# Fitting a helical binder to a mixed polar and aromatic surface

This site poses a chemical problem: aromatic and methionine side chains, which favor burial, lie among glutamines, glutamates and exposed backbone, which need hydrogen-bond partners. It belongs to a carboxymuconolactone decarboxylase family protein from Balneatrix alpica.

Target sequence: MSRFPYQQLFNSLLTPLVQLEQQLQQCSQAHPQLSFSLLELIRYRVSSLNGCAFCIDMHSKEARHHGESEQRLYGTQVWRDTPYYSALECAALEWAEALTLTEGRVDDETYQRVAAHFPGESLVHLSLAITAINSWNRLERAFKSPVGGYQVGSLG

Starting minibinder, 75 residues: SRLMRIAREEVDRLDSPQEQIRLMMDFFLEAMARGLDDDAAELARIMKRFANENRDGISPGDRFYVNMITFFFNQ

Co-folded model of the target and the binder:
Amino acid sequence: MSRFPYQQLFNSLLTPLVQLEQQLQQCSQAHPQLSFSLLELIRYRVSSLNGCAFCIDMHSKEARHHGESEQRLYGTQVWRDTPYYSALECAALEWAEALTLTEGRVDDETYQRVAAHFPGESLVHLSLAITAINSWNRLERAFKSPVGGYQVGSLG
Amino acid sequence: SRLMRIAREEVDRLDSPQEQIRLMMDFFLEAMARGLDDDAAELARIMKRFANENRDGISPGDRFYVNMITFFFNQ
């Protein structure tokens, strides 16, 4: 049984989140290391950490459409113990966990490791991208949009 | 509408699909912010068609954004 279909408020209450996504997309050219592939990997990992069924479905479809492998998506749960990710990707995955999991602190050593790969403004950008997907994940957990209907490259 | 006429004129002045789709996104948000639902719906349709027709000239992130907003807007 579905809950209130909150996605229908896309052009009203949700507009500020849509604007945030556009701002992040517009600023992405300034930081080539924040590629679409990296950001989708992060969105997938954060969505799995938060248990967001709609967002897992959506971001795995988008990642796969853009060429991401199933093994790399599966591996995000155990990224420290697999050889699938670059040092840059590992730093982003570490940061996504640090900002998503509420246990513990974001300590200086974690910050320094991540900032080495994402200096200055790029770390703020990555952090906002993580914050944004967490916000969508929480809305989807609350309202449980039907899963499976999202289509990559679909008509509107 | 006046917004749509201005949008078409401004987009047509740009030389690349990447610049064009980004300007369309700006007009889409303007229409949403002003409550111009018919204009927002038309811009969503135009952006989706344009992105599909110009895939090689538009970044993956911008194509994703257009696909996402058109999916949710039609919910």

All structures and outcomes here come from computation, with nothing measured. Mutations are always in the binder, and target residues are marked as such. Each design is built on and compared with the template, the best design so far.

## 1. S59H+P60L

Does S59H+P60L send predicted binding up, down, or leave it flat? Down. H59, in a loop, gains a hydrogen bond to target Q29, and L60 in helix 4 keeps proline's contacts with target F36 and H66. However, binder R22 and D26 lose hydrogen bonds around target Q25 and Q26. Removing the rigid proline may shift the helix.

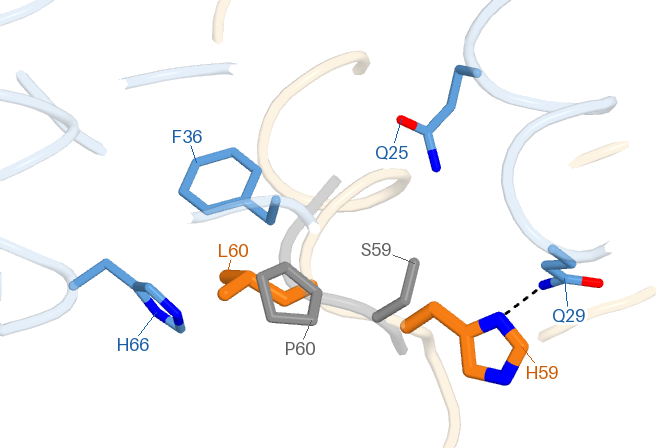
S59H+P60L near target Q29, F36 and H66, with old side chains gray, new ones orange and target residues blue. In every panel, a dashed line is a polar contact in that particular model; the text goes by what most predictions agree on, which may be fewer bonds.

## 2. N52D+F64Y

After N52D+F64Y, is the binder predicted to hold on more or less avidly? Apparently neither. D52 in helix 3 gains a hydrogen bond to target S154. Y64 in helix 4 keeps phenylalanine's contacts with target F36, M58 and E62 and adds R43 and H59. Binder K48 loses packing on target L155 and G156, perhaps offsetting the gains.

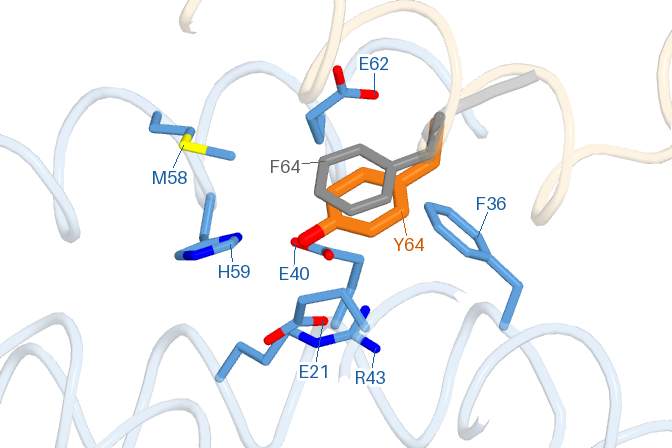
F64Y among target F36, R43, M58, H59 and E62.

## 3. I69Y+F73Y

Does I69Y+F73Y compromise predicted binding? No, it roughly matches the template. In helix 4, Y69 still touches target F10, adds V18 and hydrogen-bonds to Q22, while Y73 loosens from target F10 and N11. Binder D26 and Y65 give up their bonds to target Q22, and Y65 turns to target E21 and R43. Polar partners seem merely exchanged.

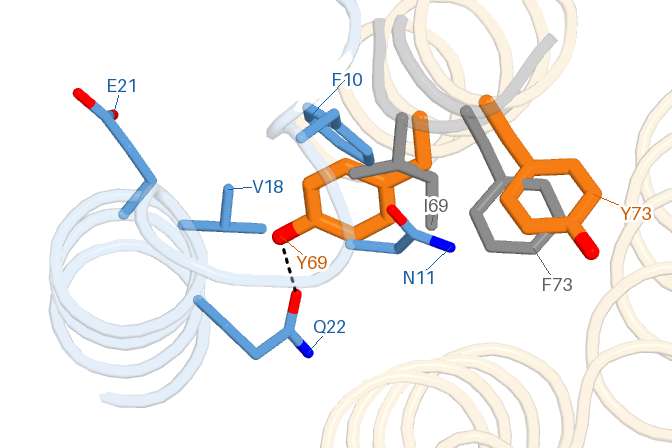
I69Y+F73Y beside target F10, N11, V18 and Q22.

## 4. L29N+M68F+N74R

How would you characterise the predicted effect of L29N+M68F+N74R? Strongly unfavorable, with no reliable complex emerging. In the template, L29 in helix 2 lies against target Q19 and Q22, M68 in helix 4 meets target M58, and N74 has no lasting contact. A rigid ring may not fit where flexible methionine does, but the mutations cannot be separated.

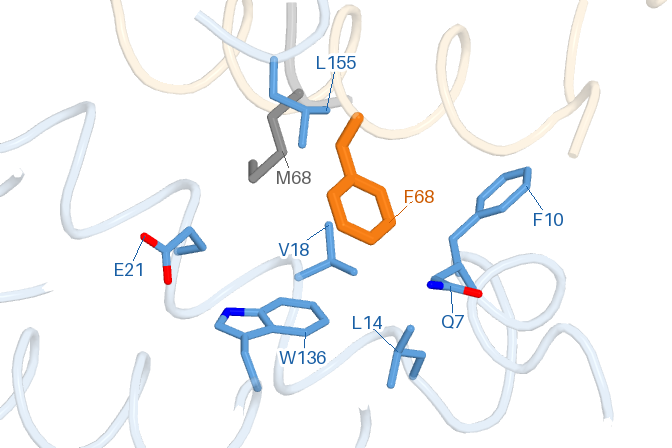
M68F with target F10, V18, E21 and W136.

## 5. R55P+I69L+F71L

Does R55P+I69L+F71L tend to improve or spoil modelled binding? It tends to spoil it. Loop residue 55 loses a faint contact with target H65, while L69 stays on target F10. In helix 4, L71 keeps target Y150 but trades G149 for F54. Binder F72 loses target F54, and binder N67 its bond to target Q151. Leucine may support this region less well than a flat ring.

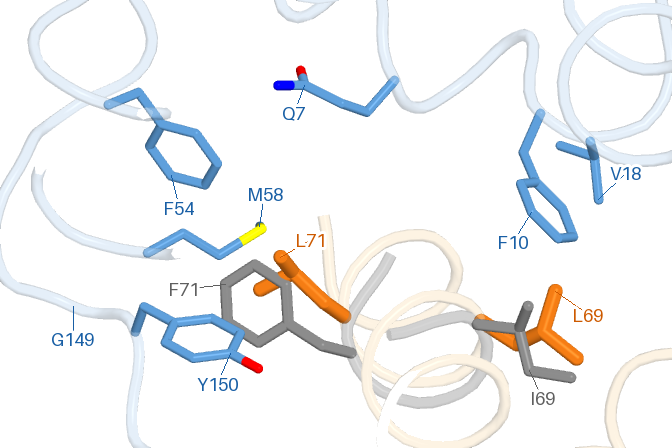
I69L+F71L near target F10, F54, G149 and Y150.

## 6. M32K+K48R+F73Y

With M32K+K48R+F73Y, is predicted binding up, down, or flat? Sharply down. In helix 2, K32 keeps target N11 but loses T15. In helix 3, R48 loses lysine's hydrogen bonds to the backbone of target S154 and L155. Y73 bonds to the backbone of target F10 and N11, but binder R22 and D26 lose bonds elsewhere. Putting a charge in methionine's packing position may contribute.

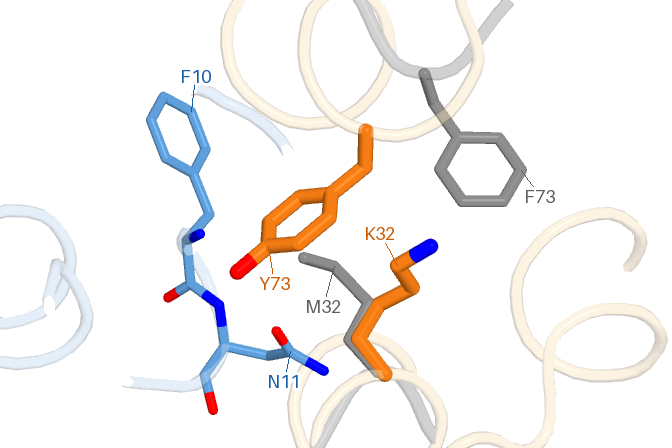
M32K+F73Y by target F10 and N11, with the old binder laid onto the new pose.

## 7. D62E+I69V+F71S

Is binding expected to be more or less avid after D62E+I69V+F71S? Much less, it seems, and the binder's placement becomes uncertain. The template's D62, in helix 4, hydrogen-bonds to target Q25. Glutamate lengthens that side chain, while valine and serine shrink those covering target F10 and Y150. Lost nonpolar surface is a plausible cause.

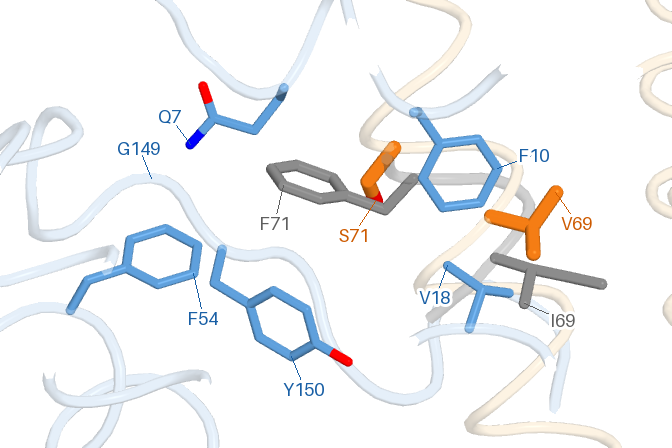
I69V+F71S near target F10, G149 and Y150.

## 8. D37Y+F73Y

Does D37Y+F73Y compromise modelled binding? Yes, it does. In helix 3, Y37 touches target N11 without aspartate's hydrogen bond, and binder R22 loses its bond to target Q26. Y73 keeps phenylalanine's contacts with target F10 and N11. Since F73Y is tolerated in design 3, D37Y is the likelier cause.

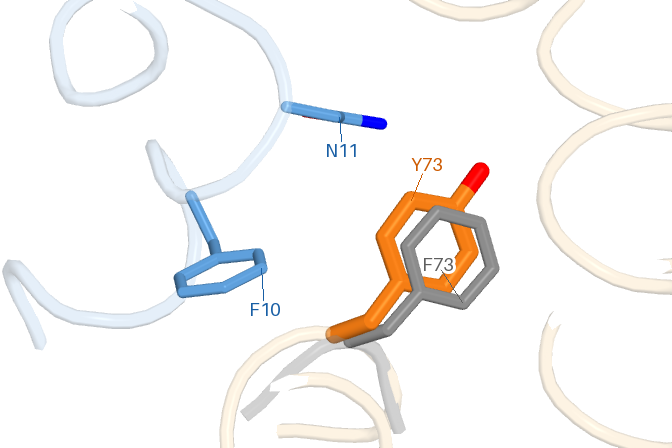
F73Y beside target F10 and N11.

## 9. R22Q+K48R+R63Q

What is the predicted effect of R22Q+K48R+R63Q? Favorable, and this design becomes the template. Q22 in helix 2 gives up arginine's backbone bonds to target Q25 and Q26. R48 bonds to the backbone of target G153 in place of S154 and L155. Position 63 in helix 4, previously unengaged, now meets target H66, and binder F64 adds target H59. A snugger helix 4 may explain the gain, though no single mutation can take credit.

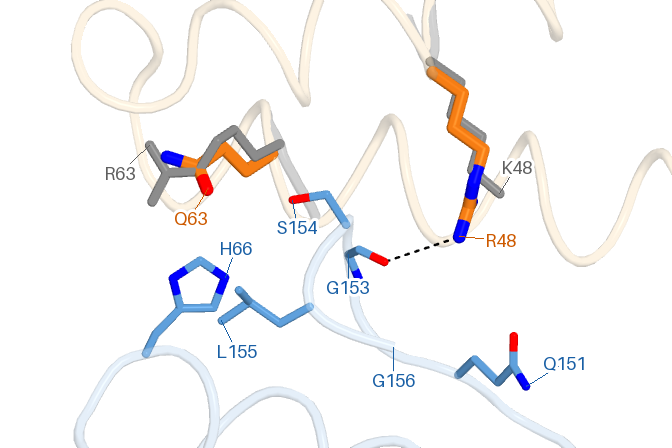
K48R+R63Q with target H66, G153, S154 and L155.

## 10. G61L+Y65F+F72N

Is G61L+Y65F+F72N predicted to improve or spoil binding? To spoil it badly, leaving no dependable pose. All lie in helix 4. Leucine adds bulk where glycine grazes target Q25 and F36, F65 lacks the hydroxyl suited to target Q22, and N72 replaces the ring lying among target Q7, F10, F54 and M58. Any of these could be responsible.

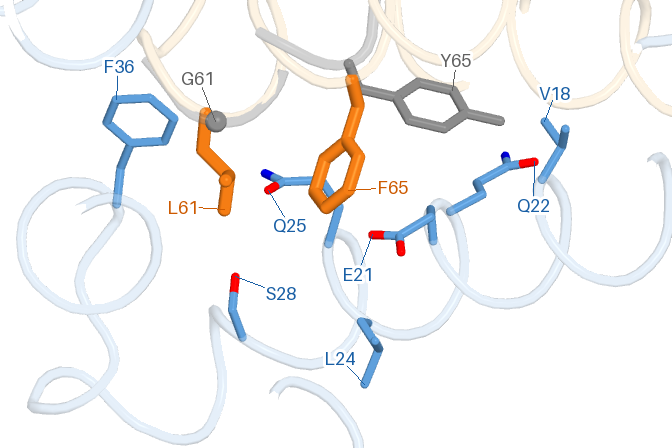
G61L+Y65F near target E21, Q22, Q25 and F36, with the variant laid onto the earlier design's pose.

## 11. N67H+F73A

Up, down, or flat: where does N67H+F73A take predicted binding? Up, making this the new template. In helix 4, H67 keeps asparagine's hydrogen bonds to target E62 and G153, drops those to Y150 and Q151, and now also packs against E62 and G153. A73 retains only target F10. Binder F28 now reaches target F10, and L29 moves from target Q19 and Q22 to F10 and N11. Histidine's polar ring may suit its niche, and alanine may make room for helix 2.

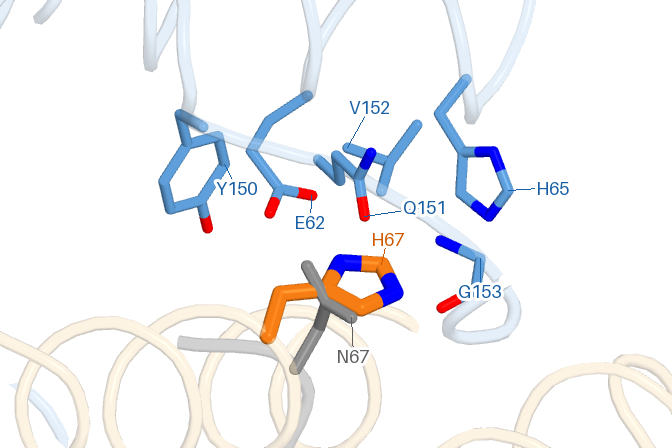
N67H among target E62, Y150, Q151, V152 and G153.

## 12. L29I+F72M

After L29I+F72M, is modelled binding more or less avid? Far less, it seems. I29 loses leucine's contacts with target F10 and N11, including a backbone hydrogen bond. M72 keeps target Q7, F10 and W136 but loses F54. Both changes appear to loosen the hold on this aromatic cluster.

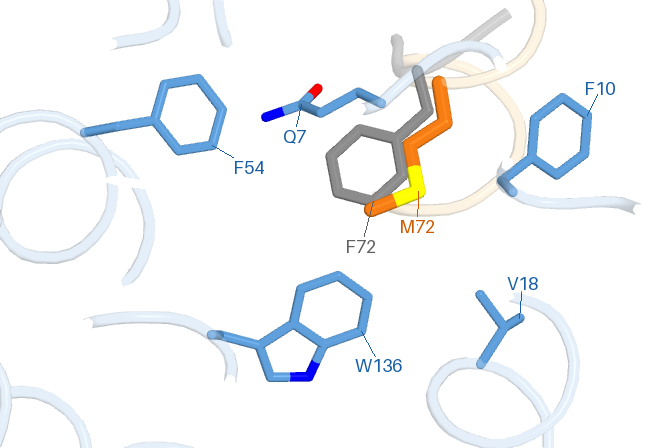
F72M among target Q7, F10, F54 and W136.

## 13. E10R+F64Y+F71H

Does E10R+F64Y+F71H compromise predicted binding? No, it stays about level. Position 10 in helix 1 makes no lasting contact either way. Y64 adds a hydrogen bond to target E21 and contacts with E40 and R43. H71 keeps target F54 and Y150 but loses G149. Given the losses in designs with leucine or serine here, a flat ring may be what matters.

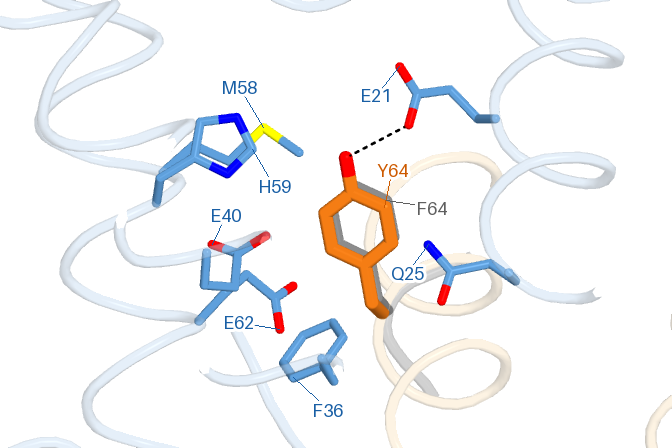
F64Y with target E21, F36, E40, M58 and E62.

## 14. A33Q+F64Y

How would you describe the computed effect of A33Q+F64Y? Essentially neutral. Position 33 in helix 2 only brushes target N11, before and after. Y64 again adds target R43, while binder Q63 loses target H66. The ring seems to do the work at 64, with little benefit from a hydroxyl.

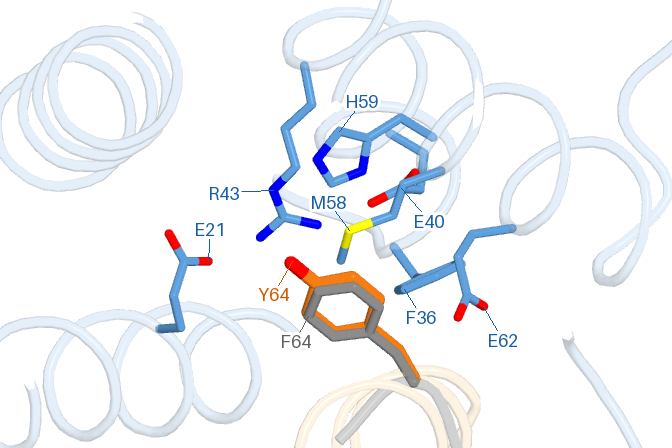
F64Y amid target F36, R43, M58, H59 and E62.

## 15. N52D+F72M

Does N52D+F72M tend to improve or spoil predicted binding? It tends to spoil it. D52 loses asparagine's hydrogen bond to target S154, M72 again loses target F54, and binder H67 loses its bond to target G153. F72M is the common suspect with design 12. N52D is tolerated in design 2, but it could cost more now that N52 is engaged.

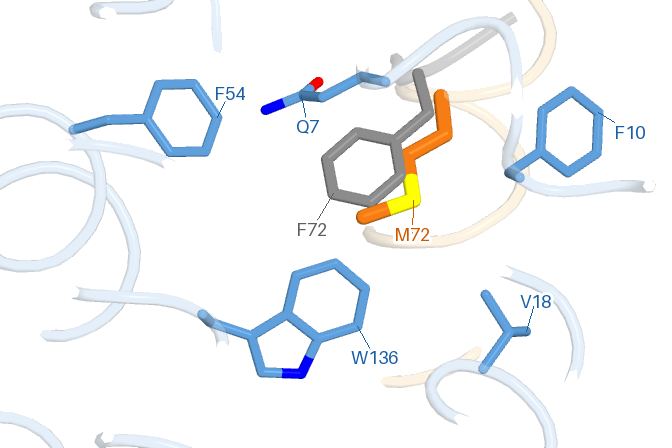
F72M beside target Q7, F10, F54 and W136.

## 16. N52S+Y65A+F72Y

Does predicted binding go up, down, or stay flat with N52S+Y65A+F72Y? Steeply down, with no trustworthy pose. S52 shortens the side chain bonded to target S154, A65 removes the ring against target E21, Q22 and Q25, and Y72 brings a hydroxyl toward the target's aromatic cluster. The separate costs are unknown.

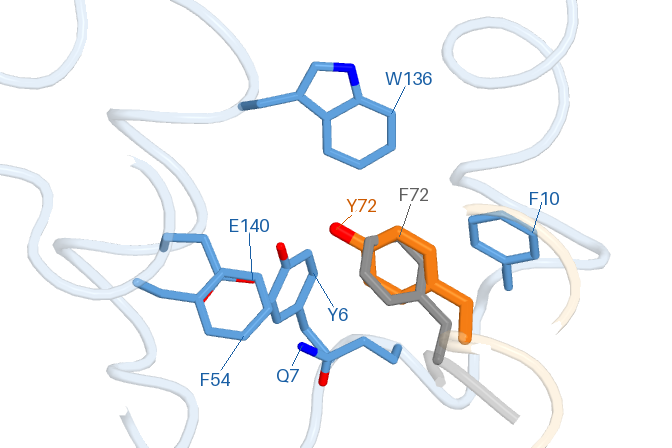
F72Y near target Q7, F10, F54 and W136.

## What the target wants

The best is design 11, carrying R22Q+K48R+R63Q+N67H+F73A. It is predicted to bind far better than the start, with a confidently modelled interface.

Final sequence: SRLMRIAREEVDRLDSPQEQIQLMMDFFLEAMARGLDDDAAELARIMRRFANENRDGISPGDQFYVHMITFFANQ

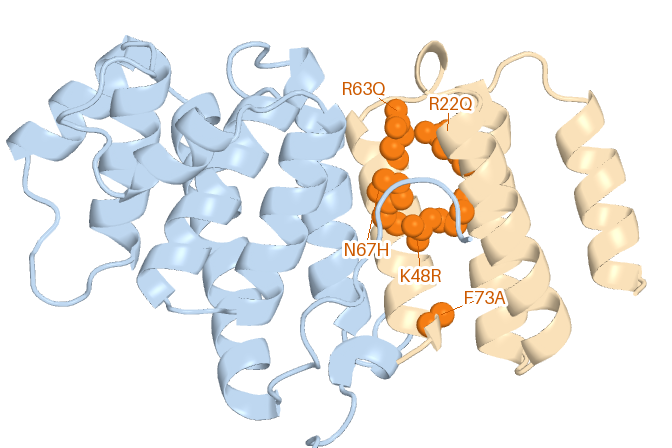
The final complex, with the target pale blue, the binder pale orange and side chains that differ from the start as orange spheres.

The predictions favor an interface carried by binder helix 4. It needs a ring at 64, phenylalanine or tyrosine, against target F36 and M58, and one at 71, phenylalanine or histidine, against target F54 and Y150. F72 sits among target F10, F54 and W136, and Y65 lies along target E21, Q22 and Q25. Every design replacing either fares worse, though always alongside other mutations.

Nonpolar F28, L29, M32, I69 and a small A73 gather around target F10, and M68 meets target M58. Polar positions favor hydrogen-bond donors: H67 for target E62 and G153, and R48 and N52 for the target loop from Q151 to S154.

The predictions argue against losing these rings, replacing P60 or L29, or putting charge at 32. Extra hydrogen bonds alone are no guarantee of better predicted binding.